The site on this target, a secreted glycoprotein or one domain of it, poses a mixed chemical problem. Its strands display glutamates and arginines side by side with tyrosine, threonine and valine, so an antibody Fv must accommodate both signs of charge while covering uncharged surface. All structures and outcomes here are computed: each verdict reflects the predicted quality of an interface, with no experiment behind it.

Target sequence: MNRRTLLRRTAAASVALPLAGCLRSGNDEAGLTVAESTYEEGENGNAVVVATVSNPSGREASGTLYVNTEFDDESYTRVREITLGPNETTVVRVEYDVAYDDVTNASWNTDIVED

Starting design: VH: EVQLVESGGGLVQPGGSLRLSCAASGFKFSKFWMNWVRQAPGKGLEWVGEIANKGNSYTTHYAESVKGRFTISRDDSKNSLYLQMNSLKTEDTAVYYCAREYVVDVGGRIIRTGTNPWGQGTTVTVSS VL: DIVMTQTPLSLSVTPGQPASISCKSSQSLTDPKLGTYLNWVLQKPGQSPQRLIYEASNRSSGVPDRFSGSGSGTDFTLKISRVEAEDVGVYYCMQTLSLITFGQGTKLEIK

Co-folded model of the target and the binder:
């Protein structure tokens, strides 16, 4: 079973507050978003979650990225502080002290709480 | 923009008392744990104590060297941190810094990303 | 209390050359589920301390990429790939697993 464990810090919801009448929601969206995340084997053979975080807004944005991971029913949490200028993207790598080859079932989720 | 400003330092005799303040601005003070750290002249950094946020019941912890003599408190409505120092000793002479810490509670366990930022410090001199 | 031991306690480095500082802890700072409770702090001359690295390897915002941290368990390293004049100061490792403790500090000077 893949369990989604989120630290329910909903700052992203506060920055995603919609405004009426816009043809697009581009510049009024939440500042920081997780564009994608993947799970891979690191160079030392450990499990790694890779998250791409972007700031599609026209302003500098900062916040905390939460990475919640479950390996074979064991829960793992990591936090990363993010600051990105307008239209910047960064790649965050979270390495676990868990051998990739020892993991049978992996699930993960990400959440961003803006400052 | 995030700022911490200590005040209340000065010269005091051994056995005396002094109260330090730390004024915070530019962030939601009530969400953060706060620390006091000191540095004796020419020496390294020494942690003094901490106070948790409201969500962690304002729990305090102290270094053994100050336990029973120092009391940390905070007033979230004034964005202020305090250090009450009693029964002061010459070895308490130092620059005292306040420092912010973000702490995440995960099922009764905590993640700590360290102290950031630090204030400019206030000097306490305990001398006859 | 967790004892933090830094080596060397003093470094003198020619500008543009690398520097490396070791920190060893008396017990493991790594929690497999919650991460590594090791930070690096810099105190420049006449200034208050500033956090450089958290969780062993993550740079704080605004810290140049010539600074890198590594290690896990009890053994940690801070590296500066090319030392600049602005890097002078005292570097401390700091653990947050329990009641905070610091290493003795490493004074970095330019030669």
């Amino acid at each position: 079973m893949n369990r989604r464990t989120l630290l329910r810090r909903t700052a992203a919801a506060s920055v995603a507050l919609p405004l009426a009448g816009c043809l697009r929601s581009g510049n009024d969206e939440a500042g920081l978003t997780v564009a994608e995340s993947t799970y891979e084997e690191g160079e030392n053979g450990n499990a790694v979650v890779v998250a791409t975080v972007s700031n599609p807004s026209g302003r500098e944005a900062s916040g905390t990225l939460y990475v919640n991971t479950e390996f074979d029913d064991e829960s793992y949490t990591r936090v990363r502080e993010i600051t990105l200028g307008p239209n910047e993207t960064t790649v965050v790598r979270v390495e676990y002290d868990v051998a990739y080859d020892d993991v049978t079932n992996a699930s993960w989720n990400t959440d961003i709480v803006e400052d | 923009e995030v700022q911490l400003v200590e005040s209340g330092g000065g010269l005091v005799q051994p056995g005396g008392s002094l109260r330090l303040s730390c004024a915070a601005s530019g962030f939601k003070f009530s969400k953060f744990w706060m620390n006091w750290v000191r540095q004796a002249p020419g020496k390294g950094l020494e942690w003094v104590g901490e106070i948790a946020n409201k969500g962690n019941s304002y729990t305090t912890h102290y270094a053994e060297s100050v336990k029973g003599r120092f009391t940390i408190s905070r007033d979230d409505s004034k964005n202020s941190l305090y250090l009450q120092m009693n029964s002061l000793k010459t070895e308490d002479t130092a620059v005292y810094y306040c420092a912010r810490e973000y702490v995440v509670d995960v099922g009764g366990r905590i993640i700590r990303t360290g102290t950031n930022p630090w204030g400019q410090g206030t000097t306490v001199t305990v001398s006859s | 209390d967790i004892v933090m031991t830094q080596t060397p306690l003093s470094l003198s480095v020619t500008p543009g050359q690398p520097a490396s500082i070791s920190c060893k802890s008396s017990q493991s700072l790594t929690d497999p589920k919650l991460g590594t409770y090791l930070n690096w702090v810099l105190q420049k001359p006449g200034q208050s301390p500033q956090r450089l690295i958290y969780e062993a390897s993550n740079r704080s915002s605004g810290v140049p990429d010539r600074f890198s941290g590594s290690g896990s368990g009890t053994d940690f390293t801070l590296k500066i790939s090319r030392v600049e004049a602005e890097d002078v100061g005292v570097y401390y490792c700091m653990q947050t697993l329990s009641l905070i403790t610091f290493g003795q500090g490493t004074k970095l000077e330019i030669k």

Numbering runs sequentially along each chain. Binder residues carry HC or LC, for heavy or light chain, and unlabelled residues are the target's. At the start, CDR-H3 reaches Thr64, Tyr66, Thr77 and Glu81, CDR-L1 follows the strand from Glu74 to Arg78, and CDR-L2 and its neighbouring framework meet Arg78, Arg80 and Glu81.

The first candidate has glycine in place of LC Asp31 and asparagine in place of LC Pro32, and is predicted to bind far worse than the start. The aspartate grazes Arg78, to which the proline makes a backbone hydrogen bond. The candidate has no reliable binding geometry. Added loop flexibility may contribute, but the two mutations cannot be separated.

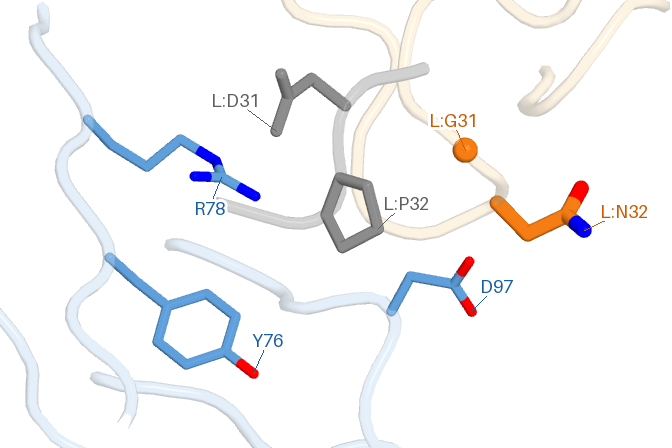
LC Asp31 to glycine and LC Pro32 to asparagine, overlaid on the earlier pose, with old side chains gray, new ones orange, and target Tyr76, Arg78 and Asp97 blue. In every panel, a dashed line is a polar contact in that particular model; only those that persist from model to model count as bonds in the text.

With tyrosine in place of HC Val104 and tryptophan in place of LC Pro32, the design ranks far lower. The valine rests against Tyr66, and the proline sits by Arg78. Bulky rings may be hard to fit at one or both positions, though no dependable complex emerges to show this.

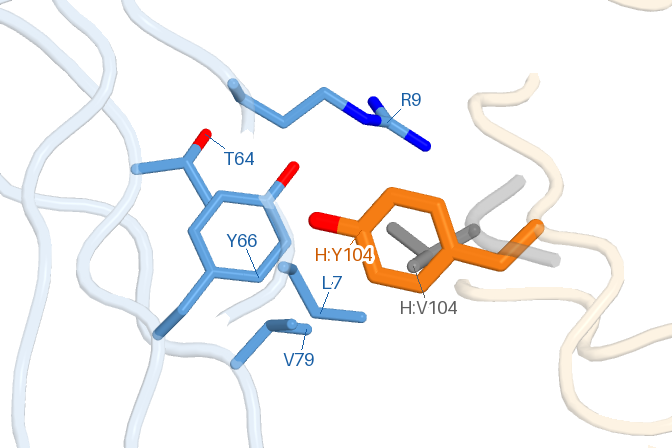
HC Val104 to tyrosine, overlaid on the earlier pose near Thr64, Tyr66 and Val79.

Arginine in place of HC Thr113, with glycine in place of LC Tyr54, greatly reduces predicted binding. Both original residues hydrogen-bond to Glu81, and the tyrosine also lies against Arg80. The binder now sits differently, with the arginine only brushing Asn68 and the glycine making no lasting contact. Losing the hold on Glu81 is a plausible cause.

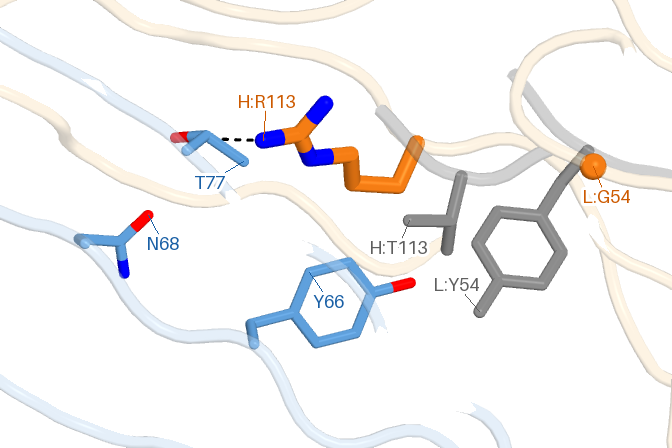
HC Thr113 to arginine and LC Tyr54 to glycine, in the new pose near Tyr66, Asn68 and Thr77.

Glutamate in place of LC Gly35 is far inferior by the score. Where glycine skims Arg78, glutamate presses against it and hydrogen-bonds to the Val79 backbone. Other hydrogen bonds also appear, but HC Tyr102 loses its bond to Tyr66, HC Ile111 leaves Thr77, and LC Tyr54 leaves Arg80. The local gain seems to cost fit elsewhere.

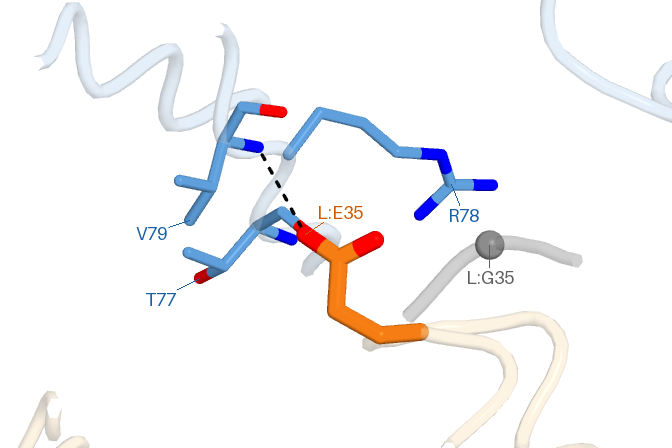
LC Gly35 to glutamate, beside Thr77, Arg78 and Val79.

A candidate with glutamate in place of LC Leu34 and tryptophan in place of LC Tyr54 is much less likely to bind, by the model. The leucine lightly touches Thr77 and Arg78, while the tyrosine covers Arg80 and Glu81. Either the new charge or the larger ring could interfere, but the placement is too uncertain to tell.

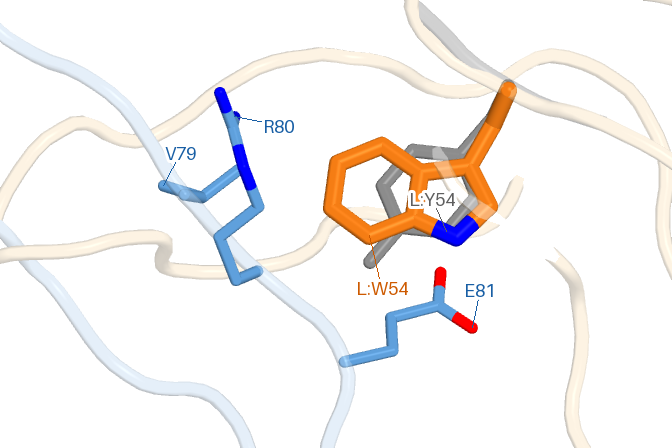
LC Tyr54 to tryptophan, overlaid on the earlier pose near Val79, Arg80 and Glu81.

Asparagine in place of both LC Pro32 and LC Leu34 ranks far lower. The binder shifts, LC Asn32 lacks the proline's backbone bond to Arg78, and LC Asn34 merely grazes Ser75 and Tyr76. Polar side chains offer little unless they are positioned to meet partners.

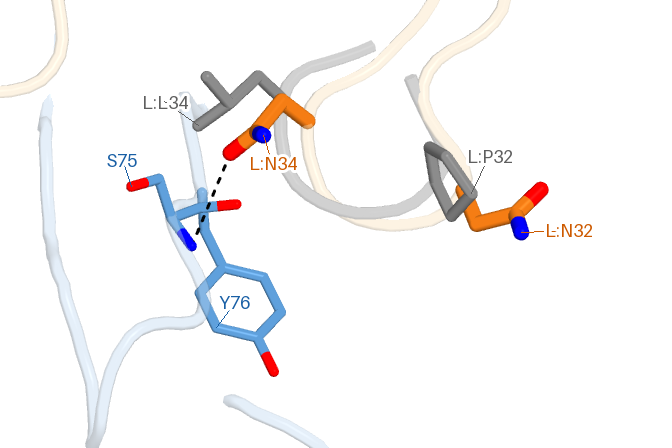
LC Pro32 and LC Leu34 to asparagine, in the new pose near Ser75 and Tyr76.

Alanine in place of HC Thr113 is predicted to bind far worse. It removes the hydroxyl that hydrogen-bonds to Glu81, and no trustworthy pose remains. Because this mutation comes alone, it suggests that the small polar threonine is an anchor.

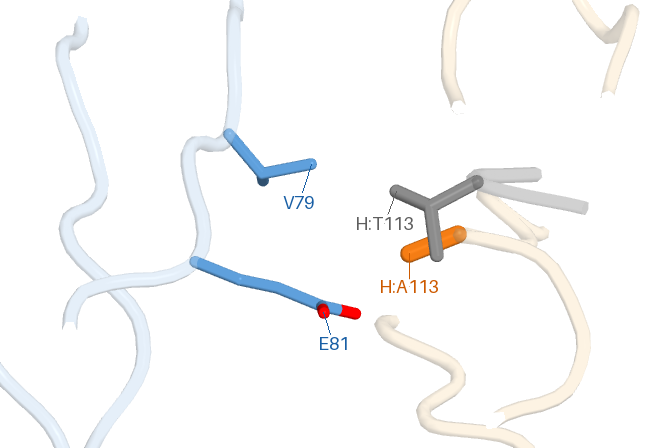
HC Thr113 to alanine, beside Val79 and Glu81.

With tryptophan in place of LC Gly35, predicted binding is essentially unchanged. The glancing contact with Arg78 gives way to ring packing against Tyr66, Thr77 and Val79 in a different pose, perhaps offsetting the cost of moving. The start remains the best design so far.

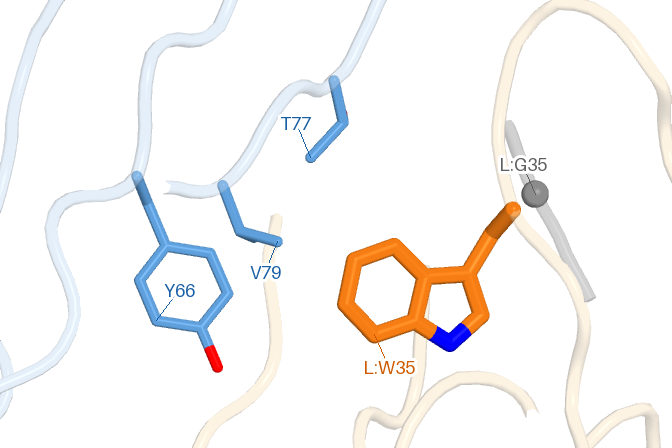
LC Gly35 to tryptophan, in the new pose near Tyr66, Thr77 and Val79.

Arginine in place of both HC Tyr102 and LC Pro32 is predicted to bind better. HC Arg102 gives up the tyrosine's hydrogen bond to Tyr66, but keeps the packing against Thr64, hydrogen-bonds to it, and forms salt bridges with Glu81 and Asp115. LC Arg32 retains the backbone bond to Arg78, hydrogen-bonds to Tyr76, and takes over the Glu74 salt bridge from LC Lys33. Charge complementarity probably helps, though neither mutation can be credited alone. Both are carried forward.

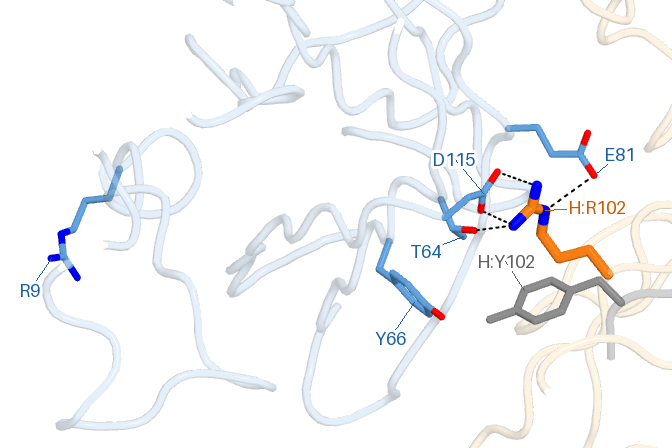
HC Tyr102 to arginine, among Thr64, Tyr66, Glu81 and Asp115.

On this new background, proline in place of LC Gly35 ranks far lower. It trades a light touch on Arg78 for packing against Val79, but HC Ile111 loses Thr77 and Val79, and HC Arg102 no longer packs against Thr64. As with glutamate, filling this position appears to disturb CDR-H3.

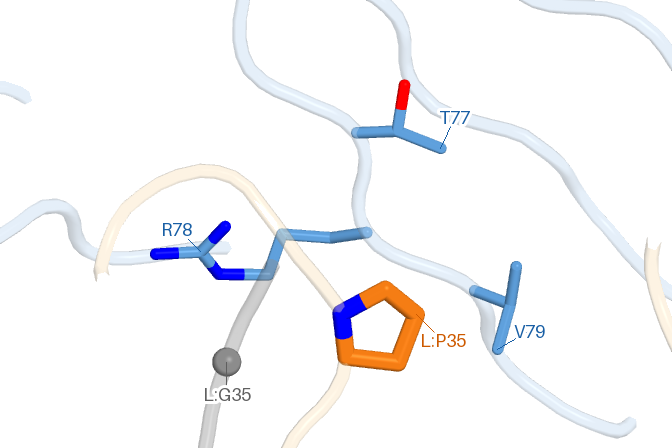
LC Gly35 to proline, beside Thr77, Arg78 and Val79.

Threonine in place of LC Ser61 ranks about level with the best design so far. The added methyl group turns a marginal contact with Thr83 into packing, apparently too peripheral to matter. The serine stays.

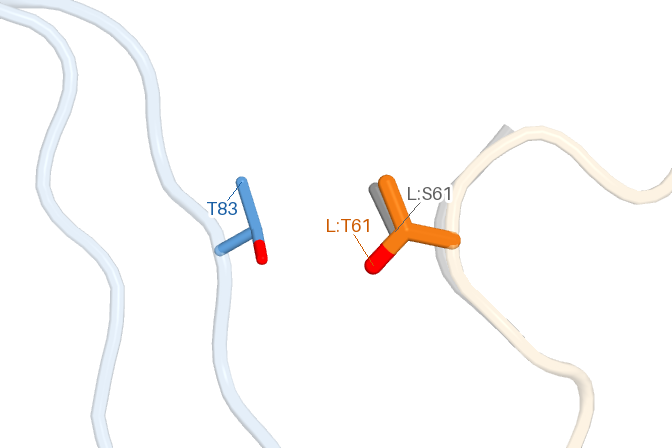
LC Ser61 to threonine, beside Thr83.

Tyrosine in place of HC Phe32, with isoleucine in place of LC Leu34, is inferior by the score. The tyrosine hydrogen-bonds to Asp115, which phenylalanine only brushes, while isoleucine stays as loosely associated with Thr77 and Arg78 as leucine. LC Arg32 gains a salt bridge to Asp97, and HC Lys28 comes off Asp115. These contacts do not readily explain the decline.

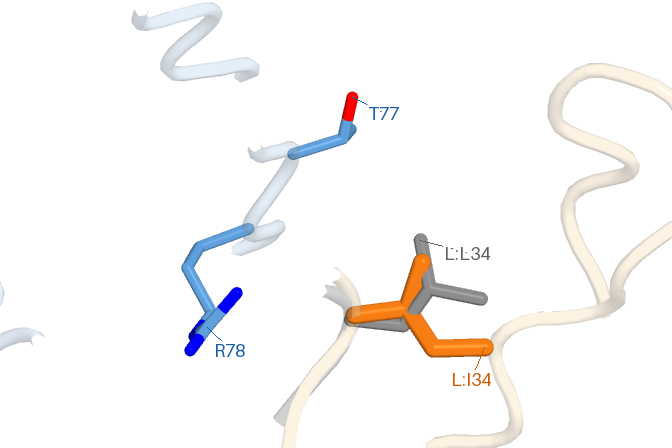
LC Leu34 to isoleucine, beside Thr77 and Arg78.

With arginine in place of HC Lys28 and serine in place of LC Tyr54, predicted binding is reduced. The arginine exchanges packing against Asp115 for hydrogen bonds to the backbone of Glu114 and Asp115. Serine keeps none of the tyrosine's hold on Arg80 and Glu81, and HC Ile111 loses Thr77 and Val79. Gains at the edge seem not to repay losses at the centre.

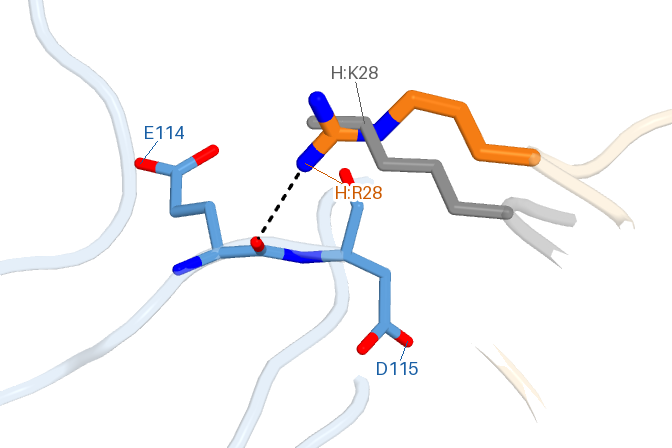
HC Lys28 to arginine, beside Glu114 and Asp115.

Alanine in place of LC Gly35, with arginine in place of LC Tyr54, is much less likely to bind, by the model. No convincing complex results. The alanine adds bulk near Arg78, and the arginine puts a positive charge where a ring lay against Arg80, so crowding and repulsion are both possible.

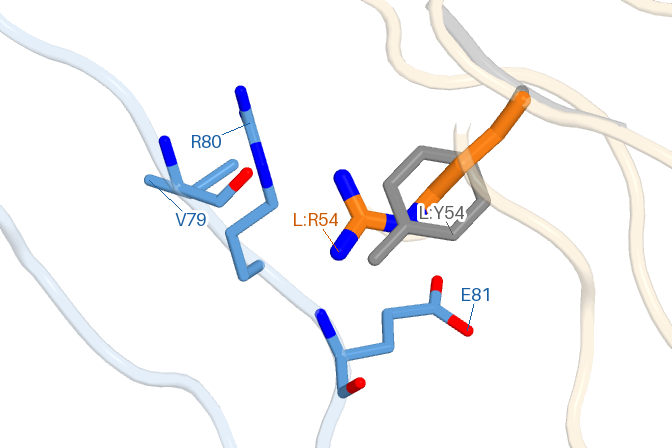
LC Tyr54 to arginine, overlaid on the earlier pose near Val79, Arg80 and Glu81.

Threonine in place of HC Lys28, with valine in place of HC Arg102, ranks higher. The threonine hydrogen-bonds to the backbone of Asp115, a residue that lysine only leans on. Valine surrenders the arginine's salt bridges and Thr64 contacts but still packs against Glu81, which LC Tyr54 ceases to do. Meanwhile HC Phe27 and HC Phe32 settle against Asp115, and HC Lys31 bonds to the Glu114 backbone. The shorter side chains may together let CDR-H1 approach more closely. Both mutations are kept.

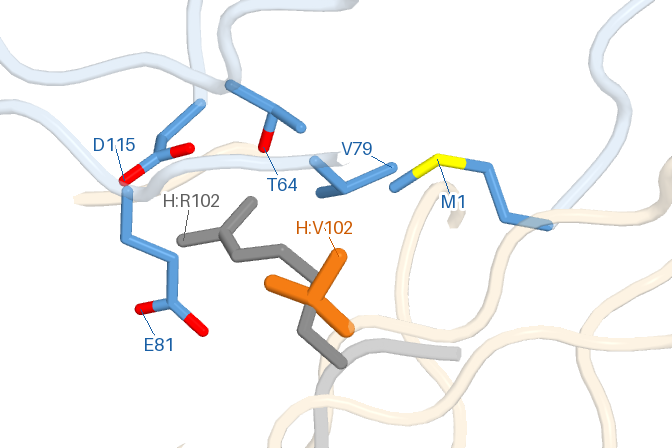
HC Arg102 to valine, among Thr64, Val79, Glu81 and Asp115.

Glutamate in place of HC Val106, with tryptophan in place of LC Glu55, is predicted to bind far worse. The new glutamate meets Thr77 much as valine does. The tryptophan hydrogen-bonds to the Val79 backbone but forfeits the salt bridges with Arg78 and Arg80. That loss is the likelier cause, although it is not tested alone.

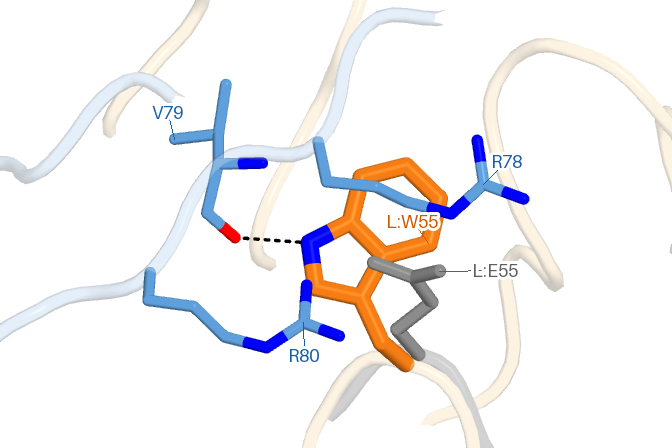
LC Glu55 to tryptophan, beside Arg78, Val79 and Arg80.

Valine in place of LC Asn58 is superior by the score, and is kept. Asparagine both hydrogen-bonds to Arg80 and packs against it, whereas valine only packs. Arginine has a long hydrocarbon stem and this one already pairs with LC Glu55, so a nonpolar neighbour may suit it better than an amide that must shed water.

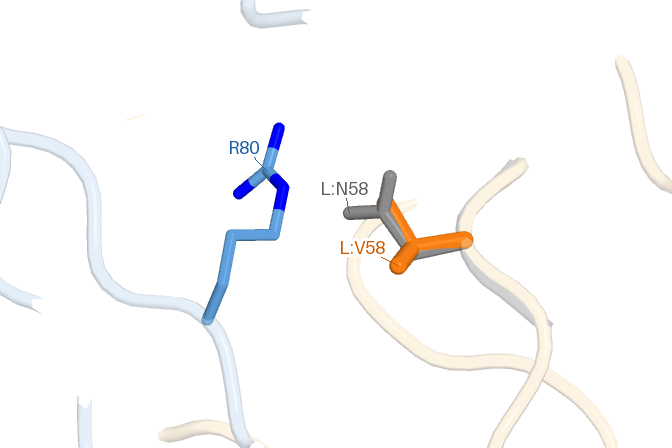
LC Asn58 to valine, beside Arg80.

This candidate is the best overall and ranks far higher than the start, from which it differs by HC Thr28, HC Val102, LC Arg32 and LC Val58.

Final design: VH: EVQLVESGGGLVQPGGSLRLSCAASGFTFSKFWMNWVRQAPGKGLEWVGEIANKGNSYTTHYAESVKGRFTISRDDSKNSLYLQMNSLKTEDTAVYYCAREVVVDVGGRIIRTGTNPWGQGTTVTVSS VL: DIVMTQTPLSLSVTPGQPASISCKSSQSLTDRKLGTYLNWVLQKPGQSPQRLIYEASVRSSGVPDRFSGSGSGTDFTLKISRVEAEDVGVYYCMQTLSLITFGQGTKLEIK

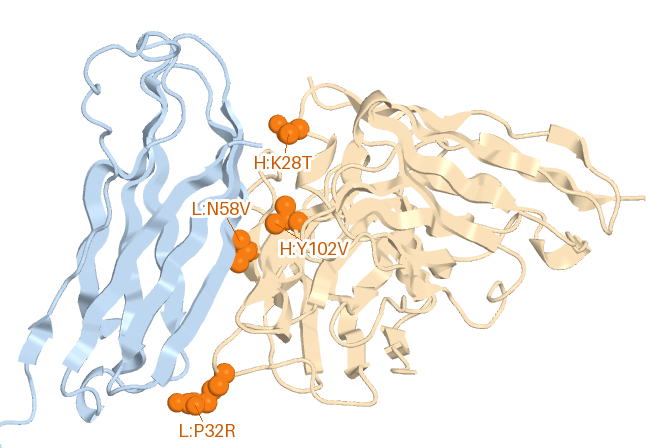
The final complex, with the target pale blue, the binder pale orange, and side chains that differ from the start as orange spheres.

The predictions favor a binder that answers the charges along the strand from Glu74 to Glu81. That means an acid at LC Glu55 for Arg78 and Arg80, a small hydroxyl at HC Thr113 and a base at LC Arg51 for Glu81, and a long base at LC Arg32 for Glu74, while LC Lys33 pairs backbone to backbone with Thr77. Of these positions, only HC Thr113 is tested alone.

Around them, the favored design uses compact nonpolar side chains: HC Val104, HC Val106 and HC Ile111 over Tyr66, Thr77 and Val79, and LC Val58 beside the ring of LC Tyr54 over Arg80. Short residues at HC 28 and HC 102 are favored as a pair, with CDR-H1 and HC Arg100 engaging Asp115.

The predictions argue for keeping LC Gly35, where glutamate and proline are costly and tryptophan gains nothing, and LC Tyr54, since every paired mutation that removes it ranks lower. They disfavor adding local contacts at the expense of central packing or the partners of Arg78, Arg80 and Glu81.